# Nanobody variants against CutA

The target is the divalent cation tolerance protein CutA from Actinomycetes.

Target sequence: MTEYVQVSTATPARDQAVELAKGAVRNRLAAGSQIIGPVVSVFWHLGEFGEGEEWRLLLTTTTERYPELEKYLLESHPWDNPEVIAVPLTAGAPRCLEWIQASVAPQSPA

Starting nanobody, numbered sequentially rather than by an antibody scheme: AVQLQASGGGFVQPGGSLRLSCAASNTKVRFKIMNWFRQAPGKEREFVSEIDGVTGTTYYADSVKGRFTISRDNSKNTVYLQMNSLRAEDTATYYCAKIYMDRGSTAIEYYWGQGTQVTVSS

Here is the predicted structure of the unmutated complex.
């Protein structure tokens, strides 16, 4: 049984989010992506309360592909410790789930 | 905490070459921006070179442009400094450092490694 996840991360600039999303999809690590932003981010950093502007990436993939997607995001993200988290998709429309699986299936290298 | 270790220093004649390396340990997070600095006795630590590991962009102090080349090997989480056409004024302890960038970073935050000695003398 194929299991599916939605993965999210955030970047401090829109172009960074776009480039991460394109790379993830081009390499078939995610079936698709949406970028939401700008959004307000609220956080603690080095004991200081902070607020900033970020762009959030949503990426859809399979549990099987997640480790490779995570590696790609960690390697390509502008931050050293970026937020990279996944939530399981407990259900989806059958044709949508089939599309996700087909989109991230390993392809012959170019 | 991440430990950085610079190595590859040594004794070399003017005009010679050395290759320094800096390895990061004890983390799975790859460093994005890494630097080389140097400090001669009695002087302040000065910038030598920087590489942005995401974009590949490199920067150099004017005193080393054309002679030094910074590069990195992402598979080993290692940064290098190729030093050519060395001069006596390049004699210093060389330190690798990283700029830590995270949500909320508003200033340059260097994490320093131990240095390696480079001595250029005839």
């Amino acid at each position: 049984m194929t299991e599916y996840v939605q993965v999210s991360t955030a970047t401090p600039a829109r172009d960074q989010a776009v480039e991460l999303a394109k790379g993830a999809v081009r390499n078939r690590l995610a079936a698709g992506s949406q970028i939401i932003g700008p959004v307000v981010s609220v956080f603690w950093h080095l004991g200081e309360f902070g607020e900033g502007e970020e762009w959030r990436l949503l990426l859809t993939t399979t549990t099987e592909r997640y480790p490779e997607l995570e590696k790609y995001l960690l390697e390509s993200h502008p931050w050293d410790n970026p937020e990279v988290i996944a939530v399981p998709l407990t259900a989806g429309a059958p044709r949508c789930l089939e599309w996700i699986q087909a989109s991230v299936a390993p392809q012959s290298p170019a | 905490a991440v430990q950085l270790q610079a190595s590859g220093g040594g004794f070399v004649q003017p005009g010679g070459s050395l290759r320094l390396s800096c390895a990061a340990s004890n983390t799975k997070v790859r460093f994005k921006i890494m630097n080389w600095f140097r400090q001669a006795p009695g002087k302040e630590r000065e910038f030598v070179s920087e590489i942005d590991g995401v974009t590949g962009t490199t920067y150099y102090a004017d005193s080393v442009k054309g002679r030094f080349t910074i590069s990195r090997d992402n598979s080993k989480n290692t940064v290098y400094l190729q030093m050519n056409s060395l001069r006596a004024e390049d004699t210093a302890t060389y330190y690798c450092a990283k700029i830590y960038m995270d949500r909320g970073s508003t200033a340059i935050e260097y994490y320093w490694g131990q240095g390696t000695q480079v001595t250029v003398s005839s």

Every structure and outcome here comes from computational prediction, not from measurement.

## Mutant 1: V54Q+G104L

V54Q+G104L comes out behind the starting design, the first parent, in the prediction. In the parent, V54 in CDR2 rests against target S76, and G104 in CDR3 grazes target F43 and H45. The mutant cannot be placed reliably. Both new side chains are larger, so crowding is possible at either site.

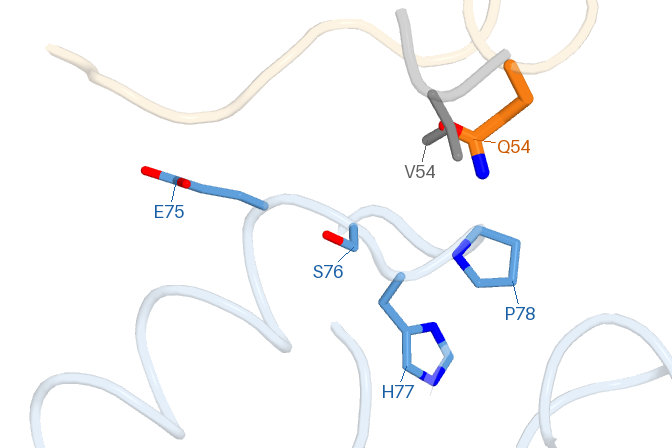
V54Q beside target E75, S76, H77 and P78, with the old side chain gray, the new one orange and target residues blue. Only one of the repeated predictions is pictured each time, with dashes for its possible hydrogen bonds; the text follows the consensus of the predictions, so the two can differ.

## Mutant 2: I99M+M101I+D102E+R103Y

Predicted binding is sharply reduced by I99M+M101I+D102E+R103Y. Of these CDR3 residues, R103 is the most connected: it forms salt bridges with target E54 and E83 and lies against target F43 and W79. Tyrosine cannot supply that positive charge. This may explain why no dependable pose emerges, though the other three edits could contribute.

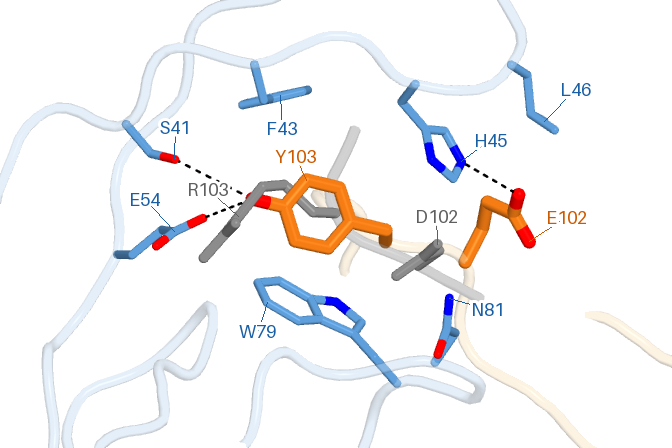
R103Y and D102E near target F43, H45, E54, W79 and N81.

## Mutant 3: K28N+Y100H

K28N+Y100H is expected to enhance affinity and becomes the parent. K28 in CDR1 has no stable partner, whereas N28 hydrogen-bonds to target S76 and pairs backbone to backbone with target E75. H100 keeps tyrosine's packing against target D80 and adds a hydrogen bond to it.

The pose also shifts. Binder R30 gains a salt bridge with target E19 and binder F31 settles against target E19 and L20, while binder K32, D102 and R103 give up some contacts. Compact polar side chains plausibly suit these polar partners, but neither edit can be credited alone.

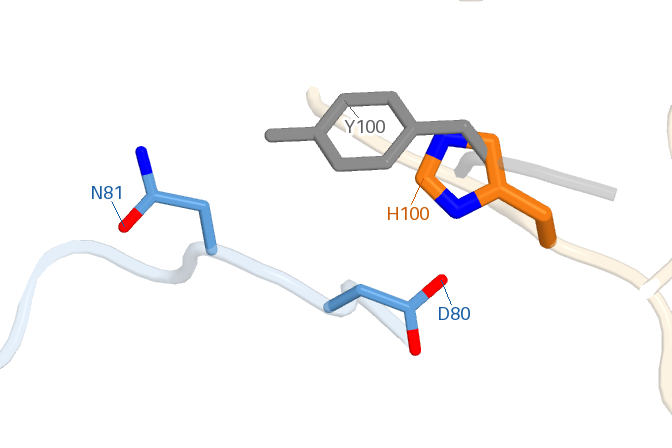
Y100H next to target D80 and N81.

## Mutant 4: K98S+G104E

K98S+G104E falls far behind the parent in the prediction. Serine cannot keep the salt bridge from K98 in CDR3 to target D80, and glutamate adds negative charge beside binder R103, which serves an acidic site. Either change could disturb the charge match, but the mutant's placement is too uncertain to tell.

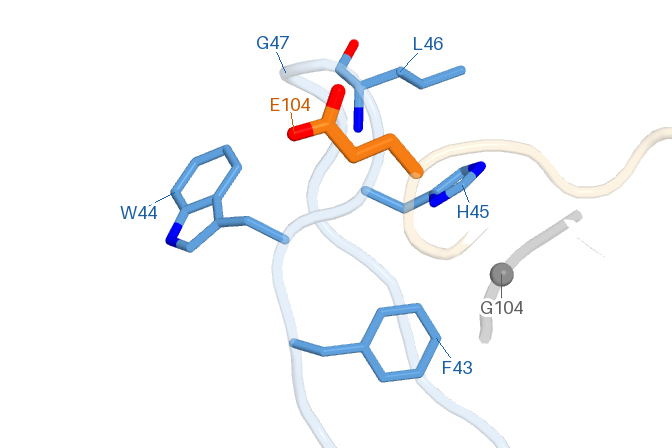
G104E, laid onto the parent's pose, near target F43, W44, H45 and L46.

## Mutant 5: N28V+G104S

A large loss of affinity is predicted for N28V+G104S. Valine lacks the amide that suits binder N28 to hydrogen bonding at target S76. Serine may restrict the CDR3 backbone where glycine passes target F43 and H45. Without a reliable pose, both explanations remain inferences.

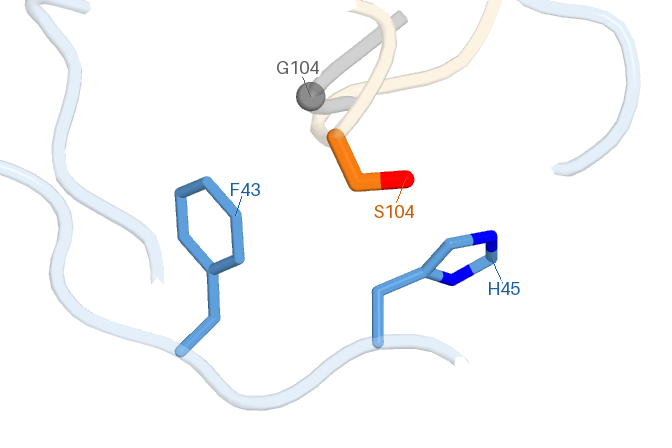
G104S beside target F43 and H45.

## Mutant 6: H100V+R103Y

With H100V+R103Y, predicted binding is greatly reduced. Valine cannot reproduce histidine's side-chain hydrogen bonding at target D80, and tyrosine cannot form arginine's salt bridges with target E54 and E83. No convincing complex forms, plausibly because CDR3 loses partners for these acids.

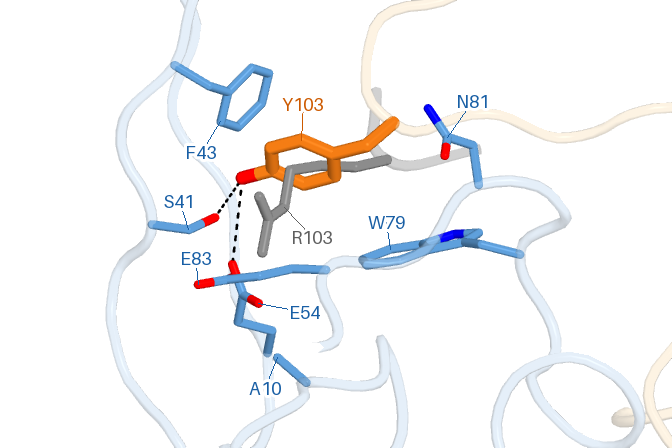
R103Y among target F43, E54, W79 and E83.

## Mutant 7: F31Y+K32Y

F31Y+K32Y is expected to reduce affinity substantially. In the parent's CDR1, F31 nestles against the target's helical residues E19, L20, Y72 and S76, and K32 hydrogen-bonds to the backbone of target H77. An added hydroxyl and a bulky ring in place of a flexible chain may fit poorly here, although the mutant has no trustworthy pose to confirm it.

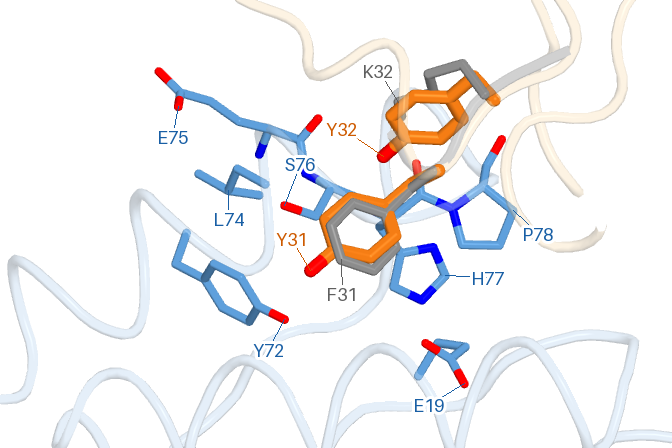
F31Y and K32Y, laid onto the parent's pose, near target E19, Y72, S76 and H77.

## Mutant 8: V54L

V54L comes out behind in the prediction. In this parent, binder V54 leans on target D15; with leucine, the nanobody has no well-defined placement. The longer side chain may be hard to accommodate in this particular background, but the contacts do not establish why.

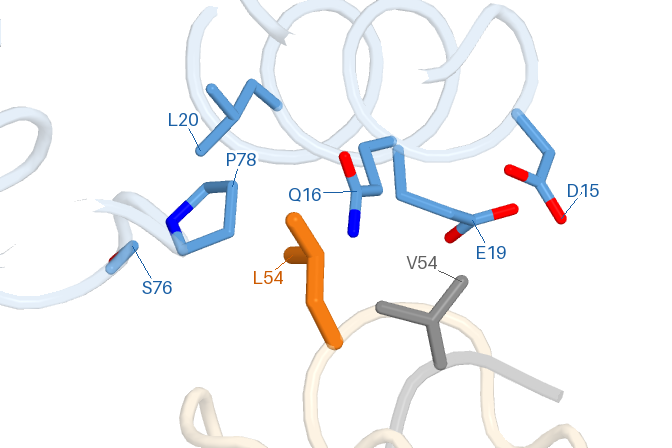
V54L near target D15, Q16, E19 and L20.

## Mutant 9: Y111I

Predicted binding is improved by Y111I, which is carried forward. Y111 in CDR3 presses against target D80, while isoleucine only brushes it. No new contact explains the gain. Removing the ring may leave more room around target D80, which binder K98, H100 and M101 also engage.

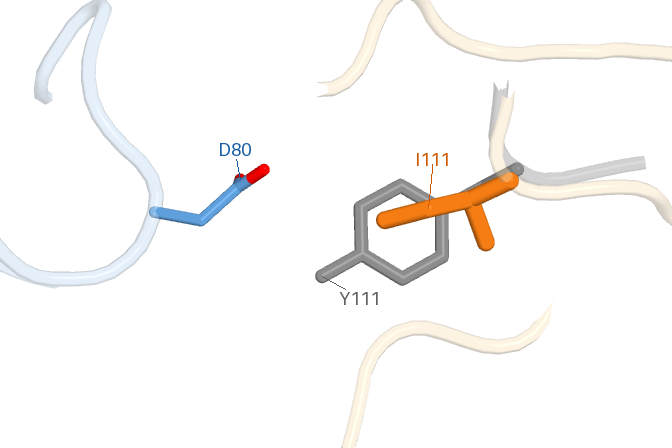
Y111I beside target D80.

## Mutant 10: I99K

I99K lands far behind the parent in the prediction. Binder I99 has only marginal contact with target D80, and the mutant cannot be positioned with confidence, so the contacts do not explain the loss. Exchanging a hydrophobic side chain for a charged one might unsettle CDR3 in this sequence context.

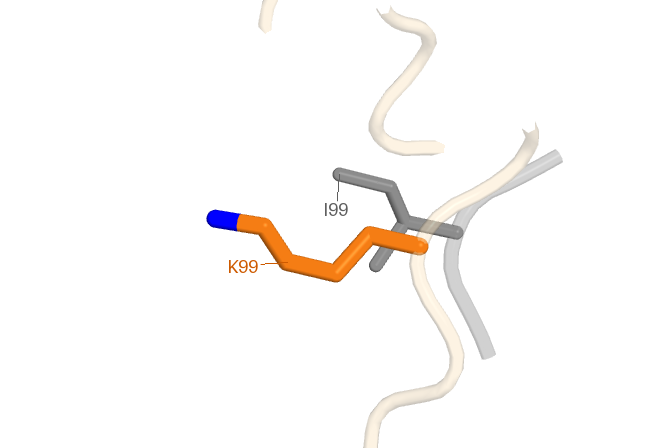
I99K, with no target residue close enough to be drawn.

## Mutant 11: K32Q

K32Q leaves predicted binding essentially unchanged, and the parent stays. Glutamine keeps lysine's hydrogen bonds to the backbone of target E75 and H77. Packing against target S76 is lost, while binder T27 gains a hydrogen bond to the backbone of target E75. Position 32 appears to need a hydrogen-bond donor of suitable shape more than a charge.

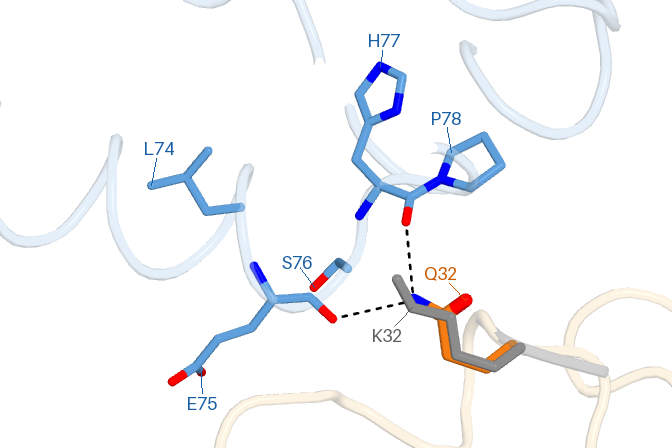
K32Q alongside target E75, S76 and H77.

## Mutant 12: R103V+I111K

R103V+I111K is expected to reduce affinity severely. Valine has neither the reach nor the charge to pass target F43 and W79 and pair with target E54 and E83. The other edit puts a charge where binder I111 just skims target D80. No reliable pose remains; losing arginine is the likelier cause, though it is not isolated.

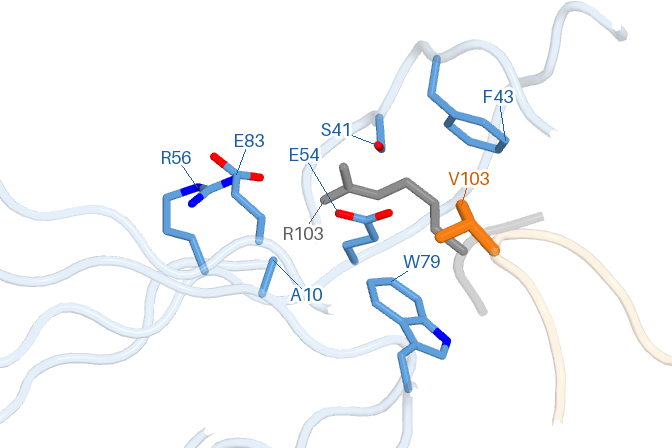
R103V, laid onto the parent's pose, among target F43, E54, R56, W79 and E83.

## Mutant 13: K32Q+V54L

K32Q+V54L comes out ahead in the prediction, and both edits enter the parent. Binder V54 scarcely reaches target E19, but L54 packs against both Q16 and E19 on the target helix. Binder Q32 and T27 make the same hydrogen bonds as in mutant 11.

Since K32Q alone is neutral, leucine's added packing probably supplies the gain. Yet V54L is unfavorable in mutant 8, which has K32 and Y111, so its value seems to depend on the rest of the binder.

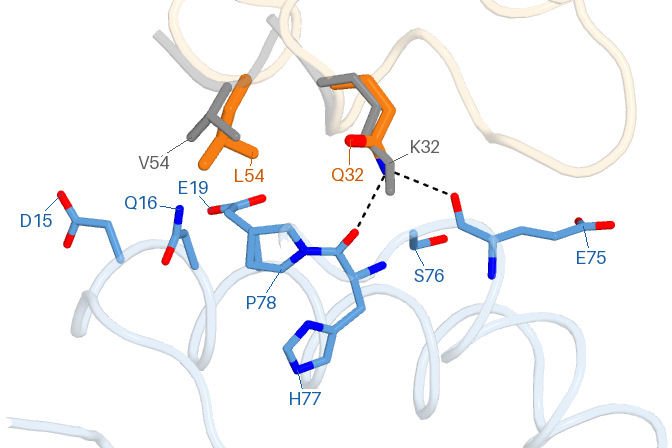
K32Q and V54L with target Q16, E19, E75 and H77.

## Mutant 14: T27E+N28D+L54K+R103Q

Predicted binding drops steeply with T27E+N28D+L54K+R103Q. Two acids replace CDR1 residues that hydrogen-bond to the backbone of target E75, where they could be repelled by its side chain. Lysine replaces the leucine lying on target Q16 and E19, and glutamine removes the charge that pairs with target E54 and E83. The pose is undetermined, and the effects cannot be separated.

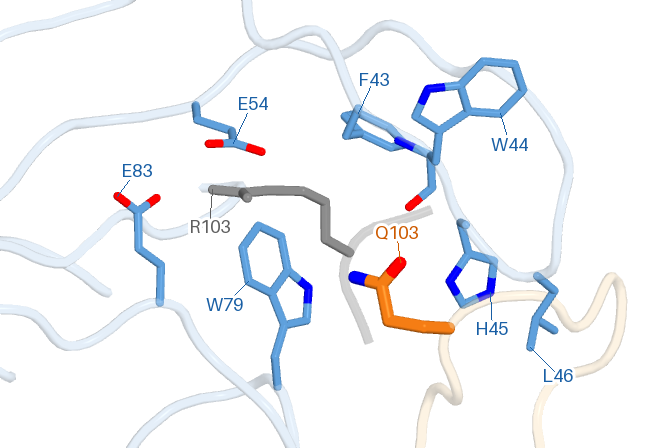
R103Q, laid onto the parent's pose, near target F43, H45, E54, W79 and E83.

## Mutant 15: F31Y

On its own, F31Y is expected to reduce affinity. Tyrosine retains the packing against target E19, L20, Y72 and S76 and even adds a hydrogen bond to target Y72, so the contacts alone do not explain the result. Partly burying the hydroxyl may cost more than the new bond returns.

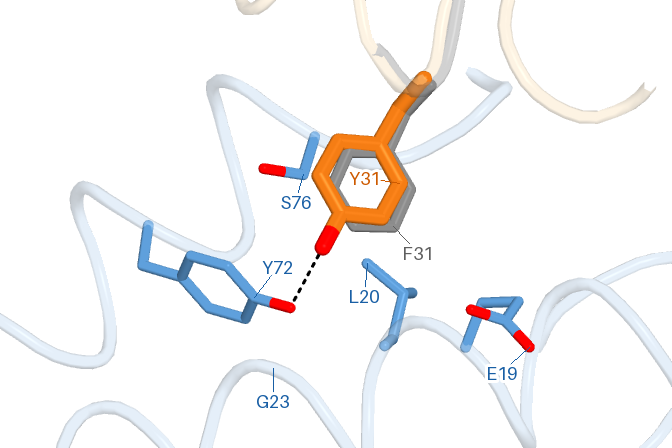
F31Y among target E19, L20, Y72 and S76.

## Mutant 16: R30K+D102E

R30K+D102E trails the parent in the prediction. Lysine preserves the salt bridge with target E19. Binder D102 hydrogen-bonds to the backbone of target D80 and N81, despite the nearby negative charge, whereas the longer E102 rests on target H45 instead. Binder R103 gains a hydrogen bond to target S41, but binder N28, F31 and M101 all lose contacts. Conserving charge apparently does not conserve the fit.

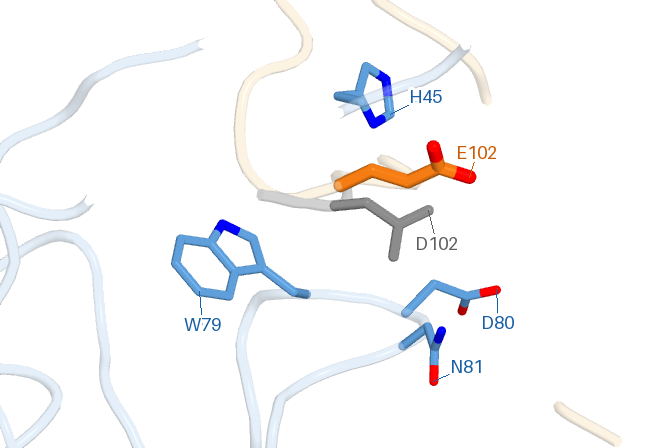
D102E near target H45, W79, D80 and N81.

## Mutant 17: N26G+D102E

Predicted binding is reduced for N26G+D102E. Binder position 26 stays at the fringe of target E75 with either residue. E102 again gives up the backbone of target D80 and N81 for target H45, this time with a hydrogen bond. The repeated pattern suggests that glutamate is too long here, although D102E is never tested alone.

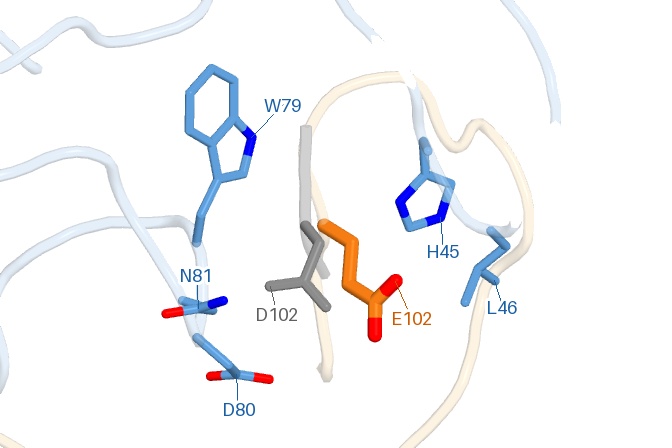
D102E with target H45, L46, D80 and N81.

## Mutant 18: I99N+H100K

I99N+H100K comes out about level in the prediction and is not kept. N99 has no steady contact with the target. K100 still lies against target D80 but lacks histidine's hydrogen bond, and binder M101 also loses a hydrogen bond to that residue. A positive charge near the acid may offset these losses.

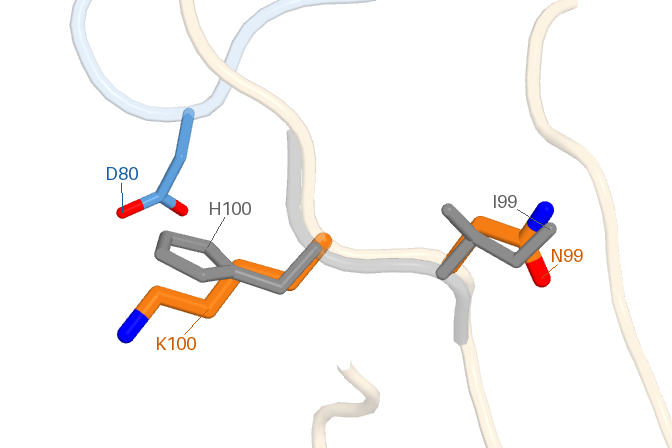
H100K and I99N with target D80.

## Mutant 19: R30M+I99K+H100Y+S105F

R30M+I99K+H100Y+S105F is expected to enhance affinity and becomes the parent. S105 in CDR3 hardly meets target H45, whereas F105 packs against target H45 and L46. Nearby, binder M101 gains packing with target W79, and binder D102 with target H45 and N81. M30 trades the salt bridge with target E19 for packing, Y100 stays on target D80 without a hydrogen bond, and CDR1 loses some other contacts.

Broader CDR3 packing plausibly outweighs the lost polar bonds, but no edit is isolated. K99 only grazes target D80, and the contacts do not show why it is tolerated here and not in mutant 10.

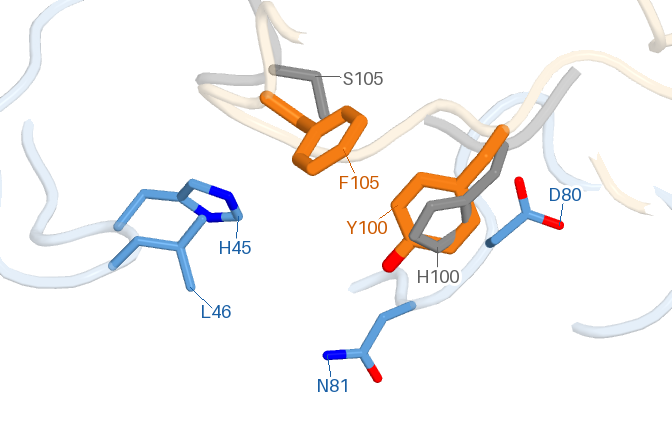
H100Y and S105F with target H45, L46, D80 and N81.

## The best design

Mutant 19 is the best design overall, far ahead of the start in the prediction and with a confidently modelled interface. It carries K28N+R30M+K32Q+V54L+I99K+S105F+Y111I, with position 100 back at tyrosine.

Final sequence: AVQLQASGGGFVQPGGSLRLSCAASNTNVMFQIMNWFRQAPGKEREFVSEIDGLTGTTYYADSVKGRFTISRDNSKNTVYLQMNSLRAEDTATYYCAKKYMDRGFTAIEYIWGQGTQVTVSS

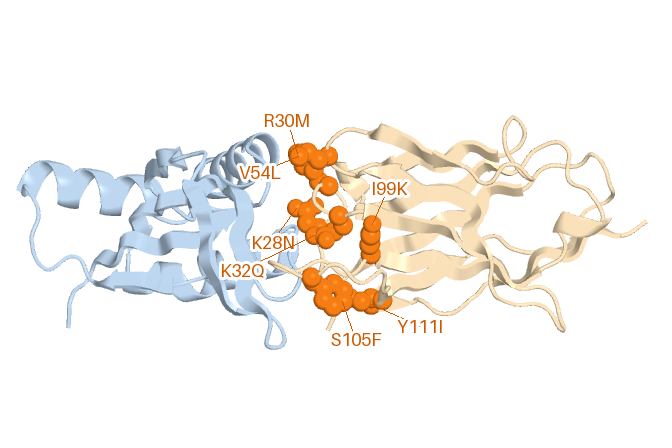
The final complex, with the target pale blue, the binder pale orange and side chains that differ from the start as orange spheres.

## What CutA wants from a binder

The predictions favor a CDR3 that meets the target's acids with positive charge. Binder R103 lies along target F43 and W79 and pairs with target E54 and E83, while binder K98 pairs with target D80. That aspartate also takes hydrogen bonds from the backbone of binder M101 and packing from binder position 100, where tyrosine, histidine and lysine all appear workable. The best design keeps a short aspartate at 102, has isoleucine rather than tyrosine at 111, and lays an aromatic ring from 105 on target H45 and L46.

Along the target's helices, the predictions favor neutral hydrogen bonding beside hydrophobic packing. Binder N28 and Q32 engage target E75 to H77, binder F31 covers target E19 and L20, and binder M30 and L54 add packing around target E19.

The clearest things to avoid are a hydroxyl on binder F31 and, on the evidence of combined edits only, replacing binder R103, K98 or G104, putting valine or aspartate at 28, or lengthening D102. V54L and I99K each appear in both weaker and stronger predicted binders, so they are best judged in the sequence that will carry them.